Biochemist: The target is an HTH arsR-type domain-containing protein from unclassified Candidatus Omnitrophota, possibly just one domain of it.

Its sequence: MITEKTLDNILNSKSKIAIIRLFVSKTVDFKATGREVAKLTCFSAPAAHAALKELFNQGILKLDNIGKQHIYSLDNDNRITRKILKPMFKEEVSLKSELKDG

The starting binder: GEEEIEEEVEKLKKKLSEEEVGFVQNFFSYFAEEVEELAKKYGIKKSKAKKILAKARLRFFKVFLEGKKELEED

Co-folded model of the target and the binder:
Amino acid sequence: MITEKTLDNILNSKSKIAIIRLFVSKTVDFKATGREVAKLTCFSAPAAHAALKELFNQGILKLDNIGKQHIYSLDNDNRITRKILKPMFKEEVSLKSELKDG
Amino acid sequence: GEEEIEEEVEKLKKKLSEEEVGFVQNFFSYFAEEVEELAKKYGIKKSKAKKILAKARLRFFKVFLEGKKELEED
Repeated sequence: MITEKTLDNILNSKSKIAIIRLFVSKTVDFKATGREVAKLTCFSAPAAHAALKELFNQGILKLDNIGKQHIYSLDNDNRITRKILKPMFKEEVSLKSELKDG
Repeated sequence: GEEEIEEEVEKLKKKLSEEEVGFVQNFFSYFAEEVEELAKKYGIKKSKAKKILAKARLRFFKVFLEGKKELEED
């Protein structure tokens, strides 16, 4: 069951939205370090790190600690991700495509 | 036309809480608040951008409502 508090807590900052957009736009096996995420989303390293940690704690991202590396990936089994986040960002992509083709 | 689309959006909004409506509108408003800027950015007429945005707004609400219902049905 979804509540408004759950969604508010997931999508409550531009950096978290940008990071979710990044991960849902990639293949299911996409993985990235915090430094790579900061580069790809154009946020500062501290902002990206804080947002990644929150998304991991909320069950949206998975974290693998391999040596000194912190490697993030999308939890594709998360029901909010499958039923809300992926469909919403898919519609965002469709909107951008329509604006480009127009 | 666009008036029919907005009527459908209002019907969908009644099925959602105020916070859920706010979420969908915040998600959508990243692209839609300034139609003139989007038309310039993508090199299209304002009237065409307005049509695309109106249809997209309806789809954002439909997709969100469908996802919410599926989460509630488990």

Structural biologist: Every structure and binding outcome here is computed rather than measured.

Biochemist: The first mutant has I44K and V63L. The binder's loop residue I44 touches the target's G102, and V63, in helix 3, meets P87, M88 and E91. Is predicted binding better afterward, or not?

Structural biologist: Better, yes, so this becomes the working design. K44 lies against the target's L99 and K100 and hydrogen-bonds to the backbone of K100 and G102, while L63 keeps valine's partners. Lysine may anchor the target's tail and leucine may fill its space better, but their effects can't be separated.

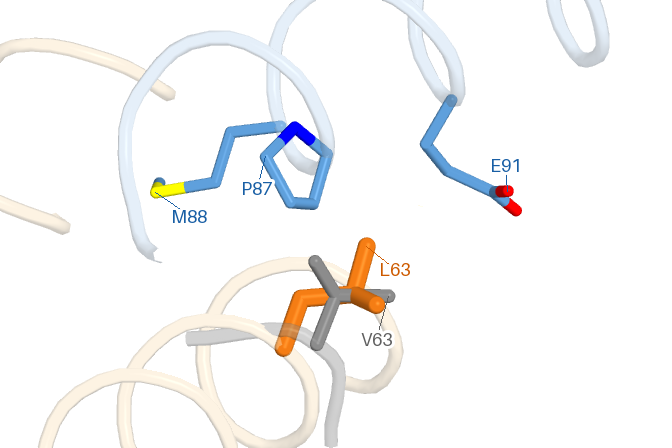
V63L beside the target's P87, M88 and E91, with the old side chain gray, the new one orange and target residues blue. In every panel, a dashed line is a polar contact in that particular model; the text follows the consensus of the predictions, so the two can differ.

Biochemist: Next, K48Y and K68L, in helix 3. K48 rests on the target's L99 and G102, and K68 on I2. Do they weaken or strengthen modelled binding?

Structural biologist: Neither; it's steady, and the working design stands. Both keep their partners, and Y48 adds a hydrogen bond to the backbone of the target's E98. Neither lysine's charge seems essential.

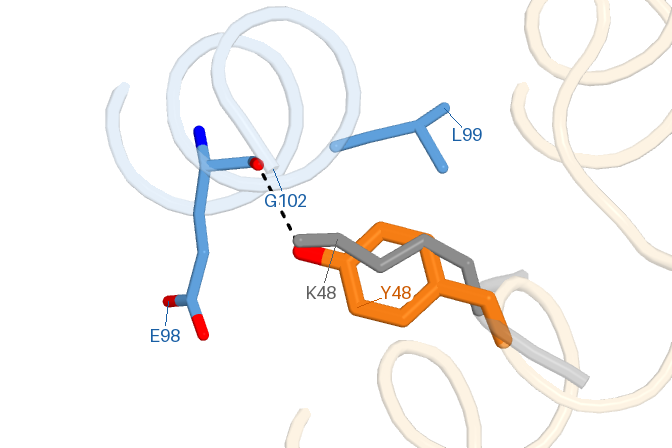
K48Y with the target's E98, L99 and G102.

Biochemist: In helix 2, Y30 contacts the target's K14 and I17, while E34 forms salt bridges with R21 and K96 but sits near the acidic E92. What's your best estimate: do Y30N and E34Q strengthen, weaken or preserve binding?

Structural biologist: They strengthen it, by this estimate, and both join the working design. N30 keeps the target's I17 and hydrogen-bonds to R21; Q34 hydrogen-bonds to R21 and K96. Neutral amides plausibly satisfy these basic residues without repelling E92, though neither edit is tested alone.

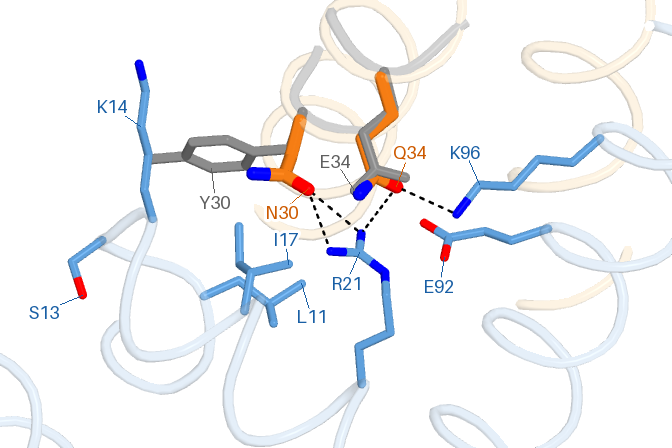
Y30N and E34Q amid target residues including K14, I17, R21, E92 and K96.

Biochemist: A49, in helix 3, grazes the target's L99, and the binder's last residue, D74, pairs with R79. Do A49S and D74E improve predicted binding, or are they a liability?

Structural biologist: Neither; they're neutral, and aren't kept. S49 remains marginal, while the longer E74 makes salt bridges with the target's R79, R82 and K83. Such pairs may be worth little on a mobile chain end.

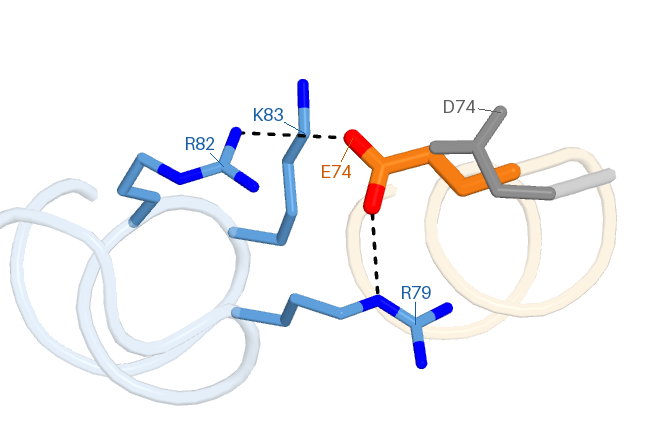
D74E with the target's R79, R82 and K83.

Biochemist: E20, in helix 2, only brushes the target's I2, T3 and L7, as A56, in helix 3, does L95. Would E20Q with A56V be a predicted gain or loss?

Structural biologist: A large loss, so both are dropped. Q20 hydrogen-bonds to the target's E4 and D8, and V56 meets L95. But the binder's F23 leaves L7 and I84 for I17 and L85, and F27 loses L11. Reseating those rings may outweigh the new bonds.

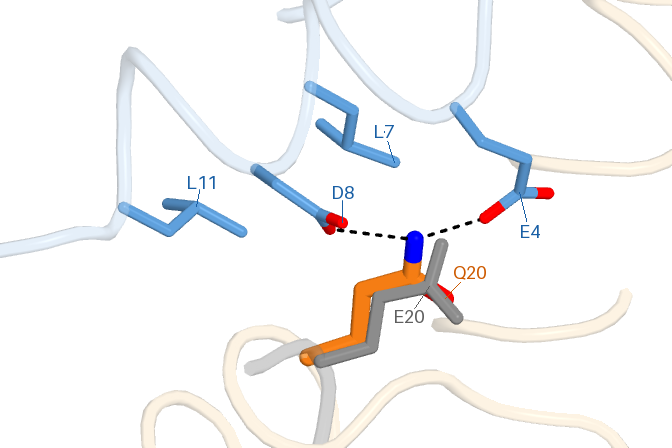
E20Q with the target's E4, L7, D8 and L11, the old binder laid onto the new pose.

Biochemist: In helix 3, G67 skims the target's K83 and I84, and K68 touches I2. Is modelled binding better after G67S and K68M, or not?

Structural biologist: Not better; essentially unchanged, so neither stays. S67 hydrogen-bonds to the backbone of the target's K83 and meets I84, and M68 retains I2. Losses elsewhere, including the binder's E70 resting on K83, may offset that.

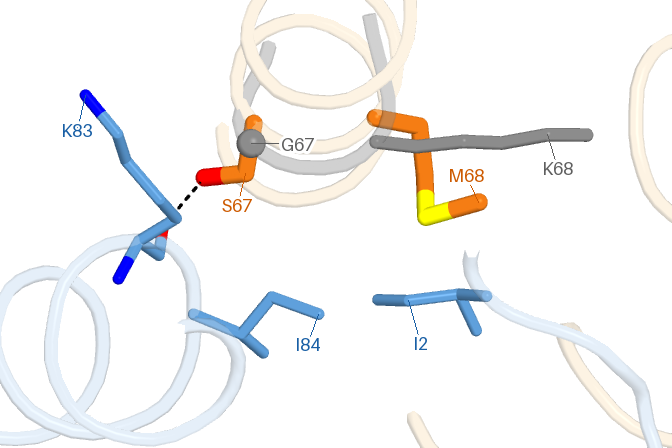
G67S and K68M with the target's I2, K83 and I84.

Biochemist: Now K48W and K55V. K48 touches the target's L99 and G102; K55, also in helix 3, lies along L95 and pairs with E98. Is binding expected to weaken or strengthen?

Structural biologist: Neither; it holds steady, and the working design remains. W48 keeps the same neighbours. V55 hardly reaches the target's L95, but the binder's R59 takes over both L95 and the E98 salt bridge, which probably compensates.

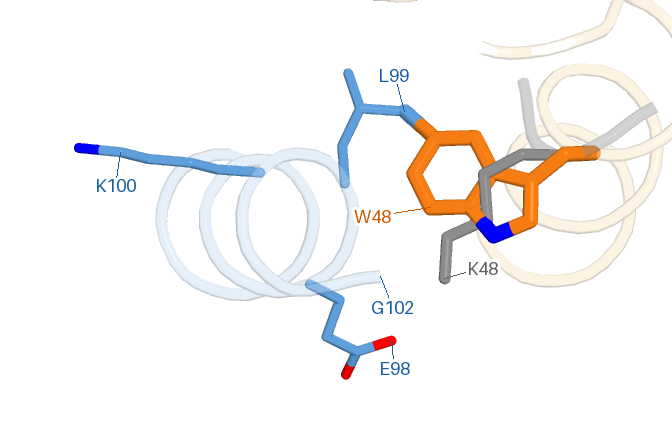
K48W with the target's E98, L99, K100 and G102.

Biochemist: Late in helix 3, L71 nestles among the target's I2, R79, K83 and I84, with a backbone hydrogen bond to R79. E72 grazes M1. By your estimate, do L71I and E72L strengthen, weaken or preserve binding?

Structural biologist: Strengthen, by this estimate, and both are carried forward. I71 keeps those neighbours without the hydrogen bond, L72 makes no lasting contact, and the binder's D74 loses its salt bridge. Isoleucine may fit better, but the contacts don't explain the gain.

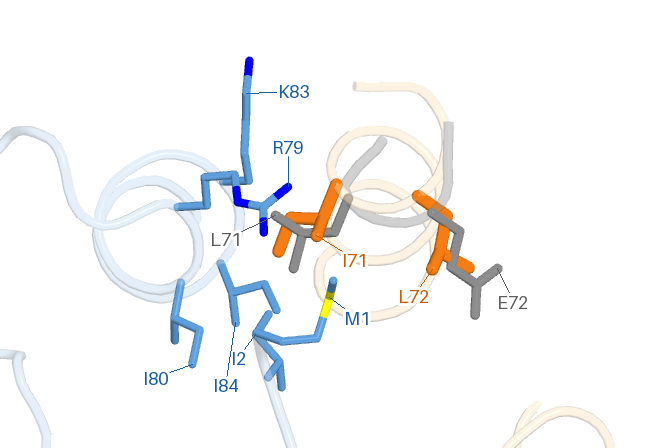
L71I and E72L with the target's M1, I2, R79, I80, K83 and I84.

Biochemist: F23, in helix 2, sits against the target's L7, I10, L11 and I84. K48 contacts L99 and hydrogen-bonds to G102's backbone. Do F23M and K48R improve computed binding, or are they a liability?

Structural biologist: Neither; they're neutral, and are left out. M23 settles against the target's D8, N9 and L11, and R48 hydrogen-bonds to the backbone of E98, L99 and G102. The binder's E19 also escapes the like-charged E4 and D8, so gains may balance the ring's lost packing.

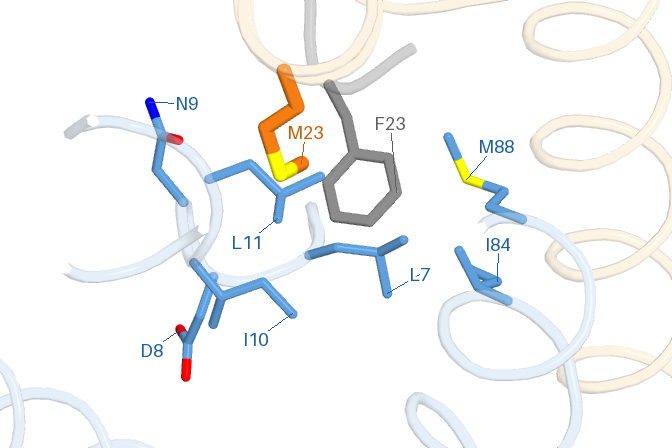
F23M amid target residues including L7, D8, N9, I10, L11 and I84.

Biochemist: Also in helix 2, F27 contacts the target's L11, M88, F89 and E92, and F31 contacts E92, L95 and K96. Would F27R with F31N be a gain or a loss in the model?

Structural biologist: A heavy loss, and they're discarded. The binder shifts position. R27 touches the target's F89 and pairs with E92 but sits near the positive R21, and N31 has no stable contact. Polar groups probably can't replace rings on this largely hydrophobic surface.

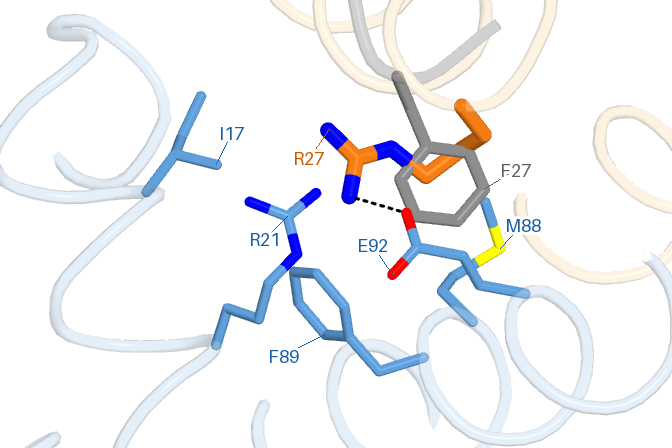
F27R with the target's I17, R21, M88, F89 and E92, the old binder laid onto the new pose.

Biochemist: Take F27G and K55R, replacing the ring on the target's L11, M88, F89 and E92, and the lysine on L95 and E98. Is predicted binding better, or not?

Structural biologist: Not. It's far worse, and neither is kept. The binder moves again, G27 scarcely reaches the target's I17 and R21, and R55 finds no steady partner. Since position 55 tolerated valine, I suspect glycine, which leaves a void and destabilizes helices.

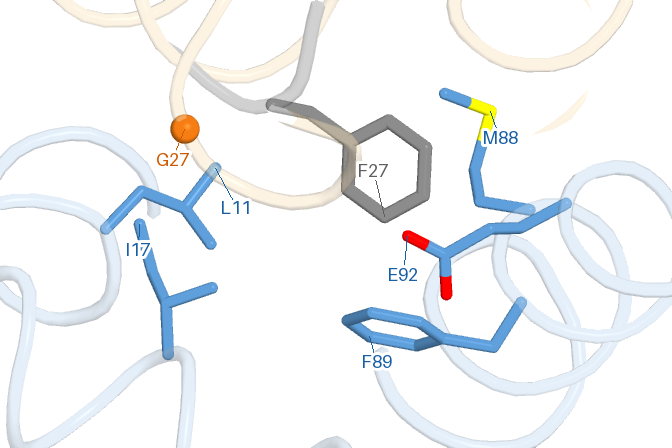
F27G with the target's L11, I17, M88, F89 and E92.

Biochemist: What about F27Y with Q34D? F27 has those same partners, and Q34 hydrogen-bonds to the target's R21 and K96. Does modelled binding weaken or strengthen?

Structural biologist: It weakens, so the working design stands. Y27 keeps its neighbours and hydrogen-bonds to the target's E92 and M88's backbone; D34 forms salt bridges with R21 and K96. The binder's F60 loses M88, however. Burying a hydroxyl or restoring an acid near E92 could be the cost.

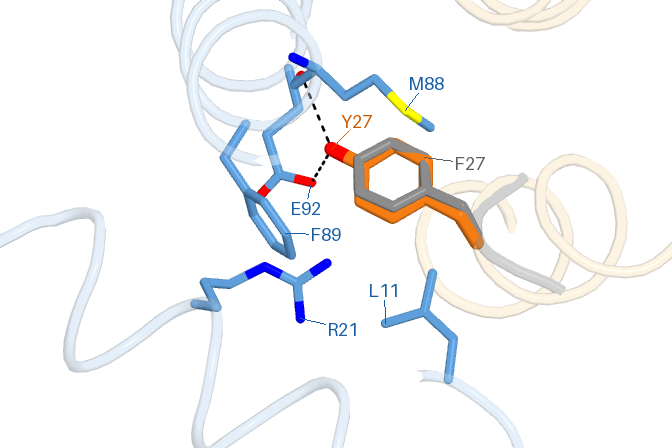
F27Y with the target's L11, R21, M88, F89 and E92.

Biochemist: F23 contacts the target's L7, I10, L11 and I84, and I52, in helix 3, contacts E98 and L99. Would you estimate that F23W and I52V strengthen, weaken or preserve binding?

Structural biologist: Weaken, by this estimate; both are dropped. W23 trades the target's I10 for L85 and M88 and hydrogen-bonds to L7's backbone, while V52 trades E98 for L95. The bulkier ring may disturb helix 2, since the binder's E20 now crowds the acidic E4 and Q34 loses its bond to R21.

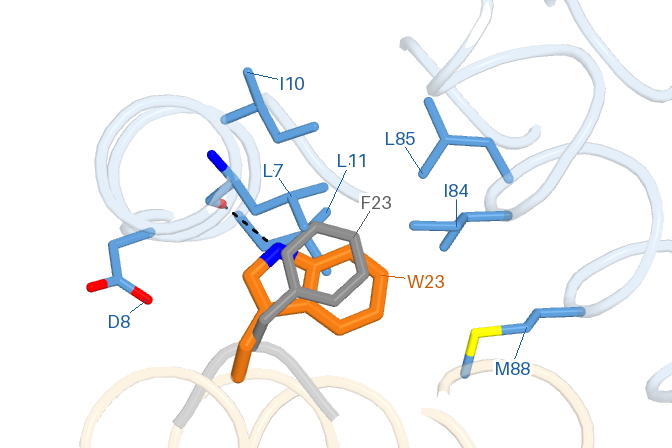
F23W amid target residues including L7, I10, L11, I84, L85 and M88.

Biochemist: N30 touches the target's I17 and hydrogen-bonds to R21, and I71 sits among I2, R79, K83 and I84. Are N30Q and I71T a predicted improvement or a liability?

Structural biologist: A serious liability, and not retained. Q30 keeps its contacts and adds a hydrogen bond to the backbone of the target's K14, but T71 loses I2 and I84. That hydrophobic loss is a likely cause, though the binder's F23 and F27 also change neighbours.

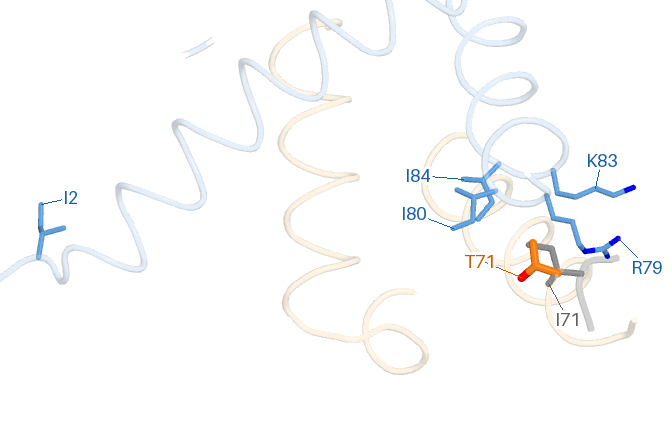
I71T with the target's I2, R79, I80, K83 and I84.

Biochemist: The loop residue S17 brushes the target's E4, and Q34 hydrogen-bonds to R21 and K96. Would S17H with Q34W be a computed gain or loss?

Structural biologist: A loss, so neither stays. H17 touches the target's M1. W34 lies against R21, E92 and K96 without glutamine's hydrogen bonds, and the binder's F31 loses K96. This charged patch may prefer an amide to a big ring.

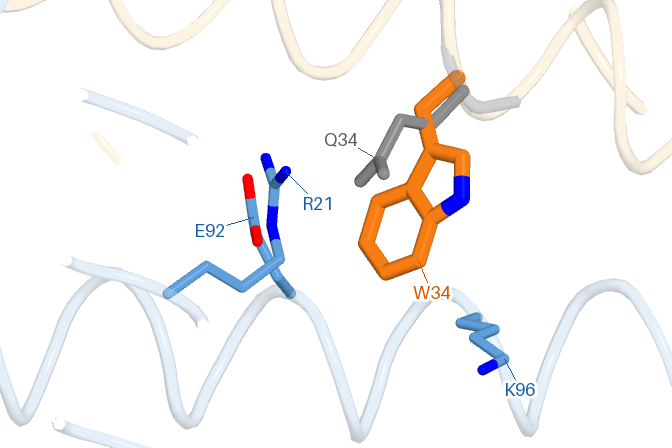
Q34W with the target's R21, E92 and K96.

Biochemist: E20 only just reaches the target's L7, and A56 its L95. Is binding predicted to be better after E20D and A56K, or not?

Structural biologist: Not. It's worse, and they're set aside. D20 stays peripheral. K56 meets the target's L95 and forms salt bridges with E91 and E98, yet the binder's Y42 loses L99 and Q34 its bond to R21. Position 56 may lack room, although both larger replacements come with an edit at 20.

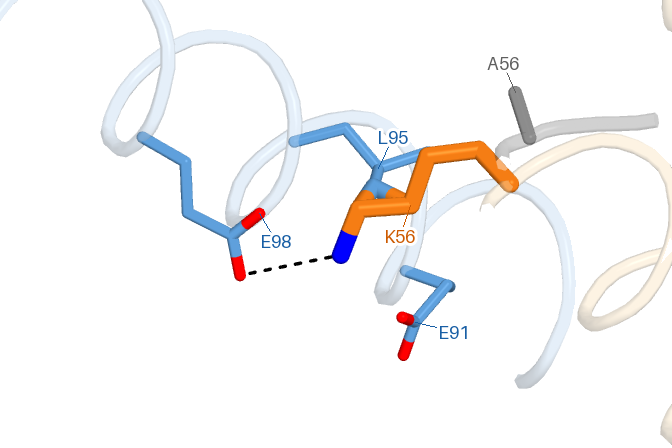
A56K with the target's E91, L95 and E98.

Biochemist: Y42, in helix 2, rests on the target's L99 and K100, and F64, in helix 3, on I84. Do Y42Q and F64E weaken or strengthen predicted binding?

Structural biologist: They weaken it, and the working design holds. Q42 keeps only the target's K100, and E64 hardly touches I84. Each swaps a ring beside a hydrophobic residue for a polar group, so either could be responsible.

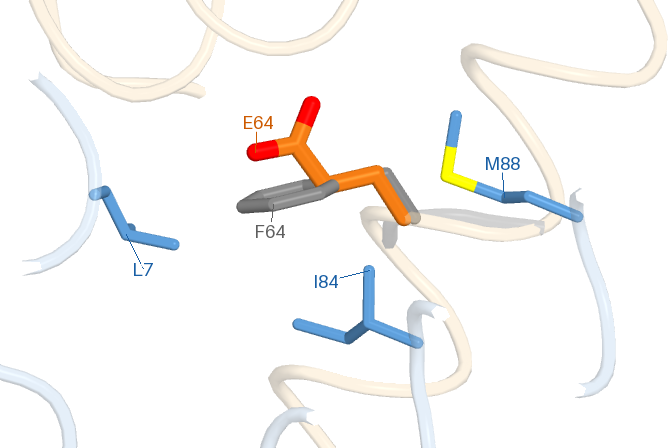
F64E with the target's L7, I84 and M88.

Biochemist: In helix 2, F31 lies across the target's E92, L95 and K96, and A39 grazes L99. Your best estimate for F31N and A39M: is binding strengthened, weakened or preserved?

Structural biologist: Greatly weakened, by this estimate, so neither is adopted. M39 meets the target's L99, and N31 hydrogen-bonds to E92 but loses L95 and K96. Both mutants containing F31N fare badly, suggesting that the ring matters.

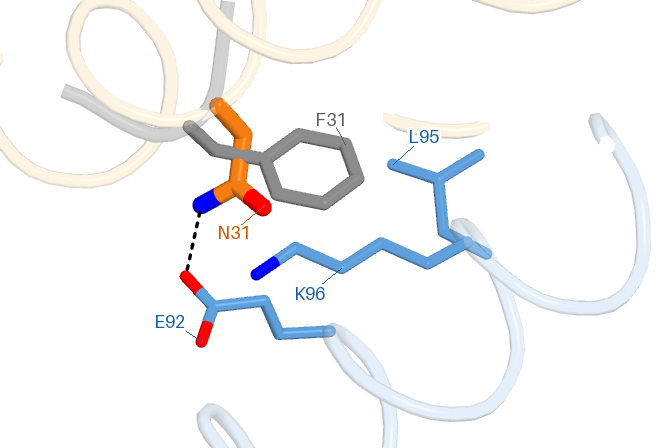
F31N with the target's E92, L95 and K96.

Biochemist: Which design is best overall?

Structural biologist: The one carrying Y30N, E34Q, I44K, V63L, L71I and E72L. It has a confidently modelled interface and is predicted to bind far better than the start.

Its sequence: GEEEIEEEVEKLKKKLSEEEVGFVQNFFSNFAEQVEELAKKYGKKKSKAKKILAKARLRFFKLFLEGKKEILED

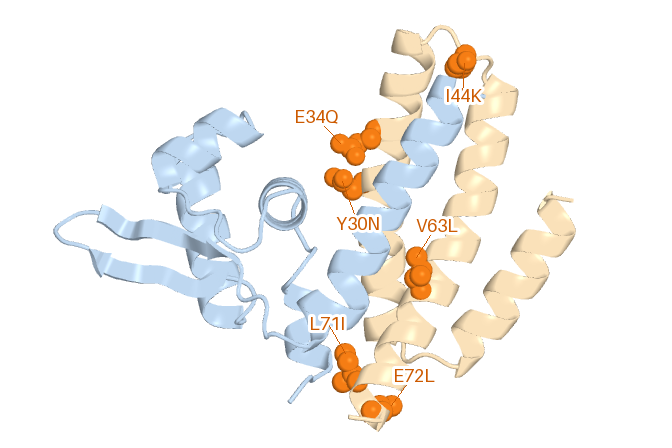
The final complex, with the target pale blue, the binder pale orange and side chains that differ from the start as orange spheres.

Biochemist: So what does this target want from a binder?

Structural biologist: Edits come in pairs, so individual roles are inferred, but the predictions favor a hydrophobic centre. That means phenylalanines at binder positions 27 and 31, covering the target's L11, M88, F89 and L95, supported by F23, F60, L63 and F64. At one end, they favor isoleucine at 71 against the target's I2 and I84. At the other, they favor Y42 on the target's L99 and K44 hydrogen-bonding to its tail. Neutral amides at 30 and 34 suit the target's R21 and K96, while 48 and 68 tolerate variety.

The predictions argue against removing the rings at 27 and 31 or putting polar residues at 64 and 71, and more tentatively against extra bulk at 23, 34 and 56. Above all, they disfavor trading hydrophobic fit for added salt bridges or hydrogen bonds.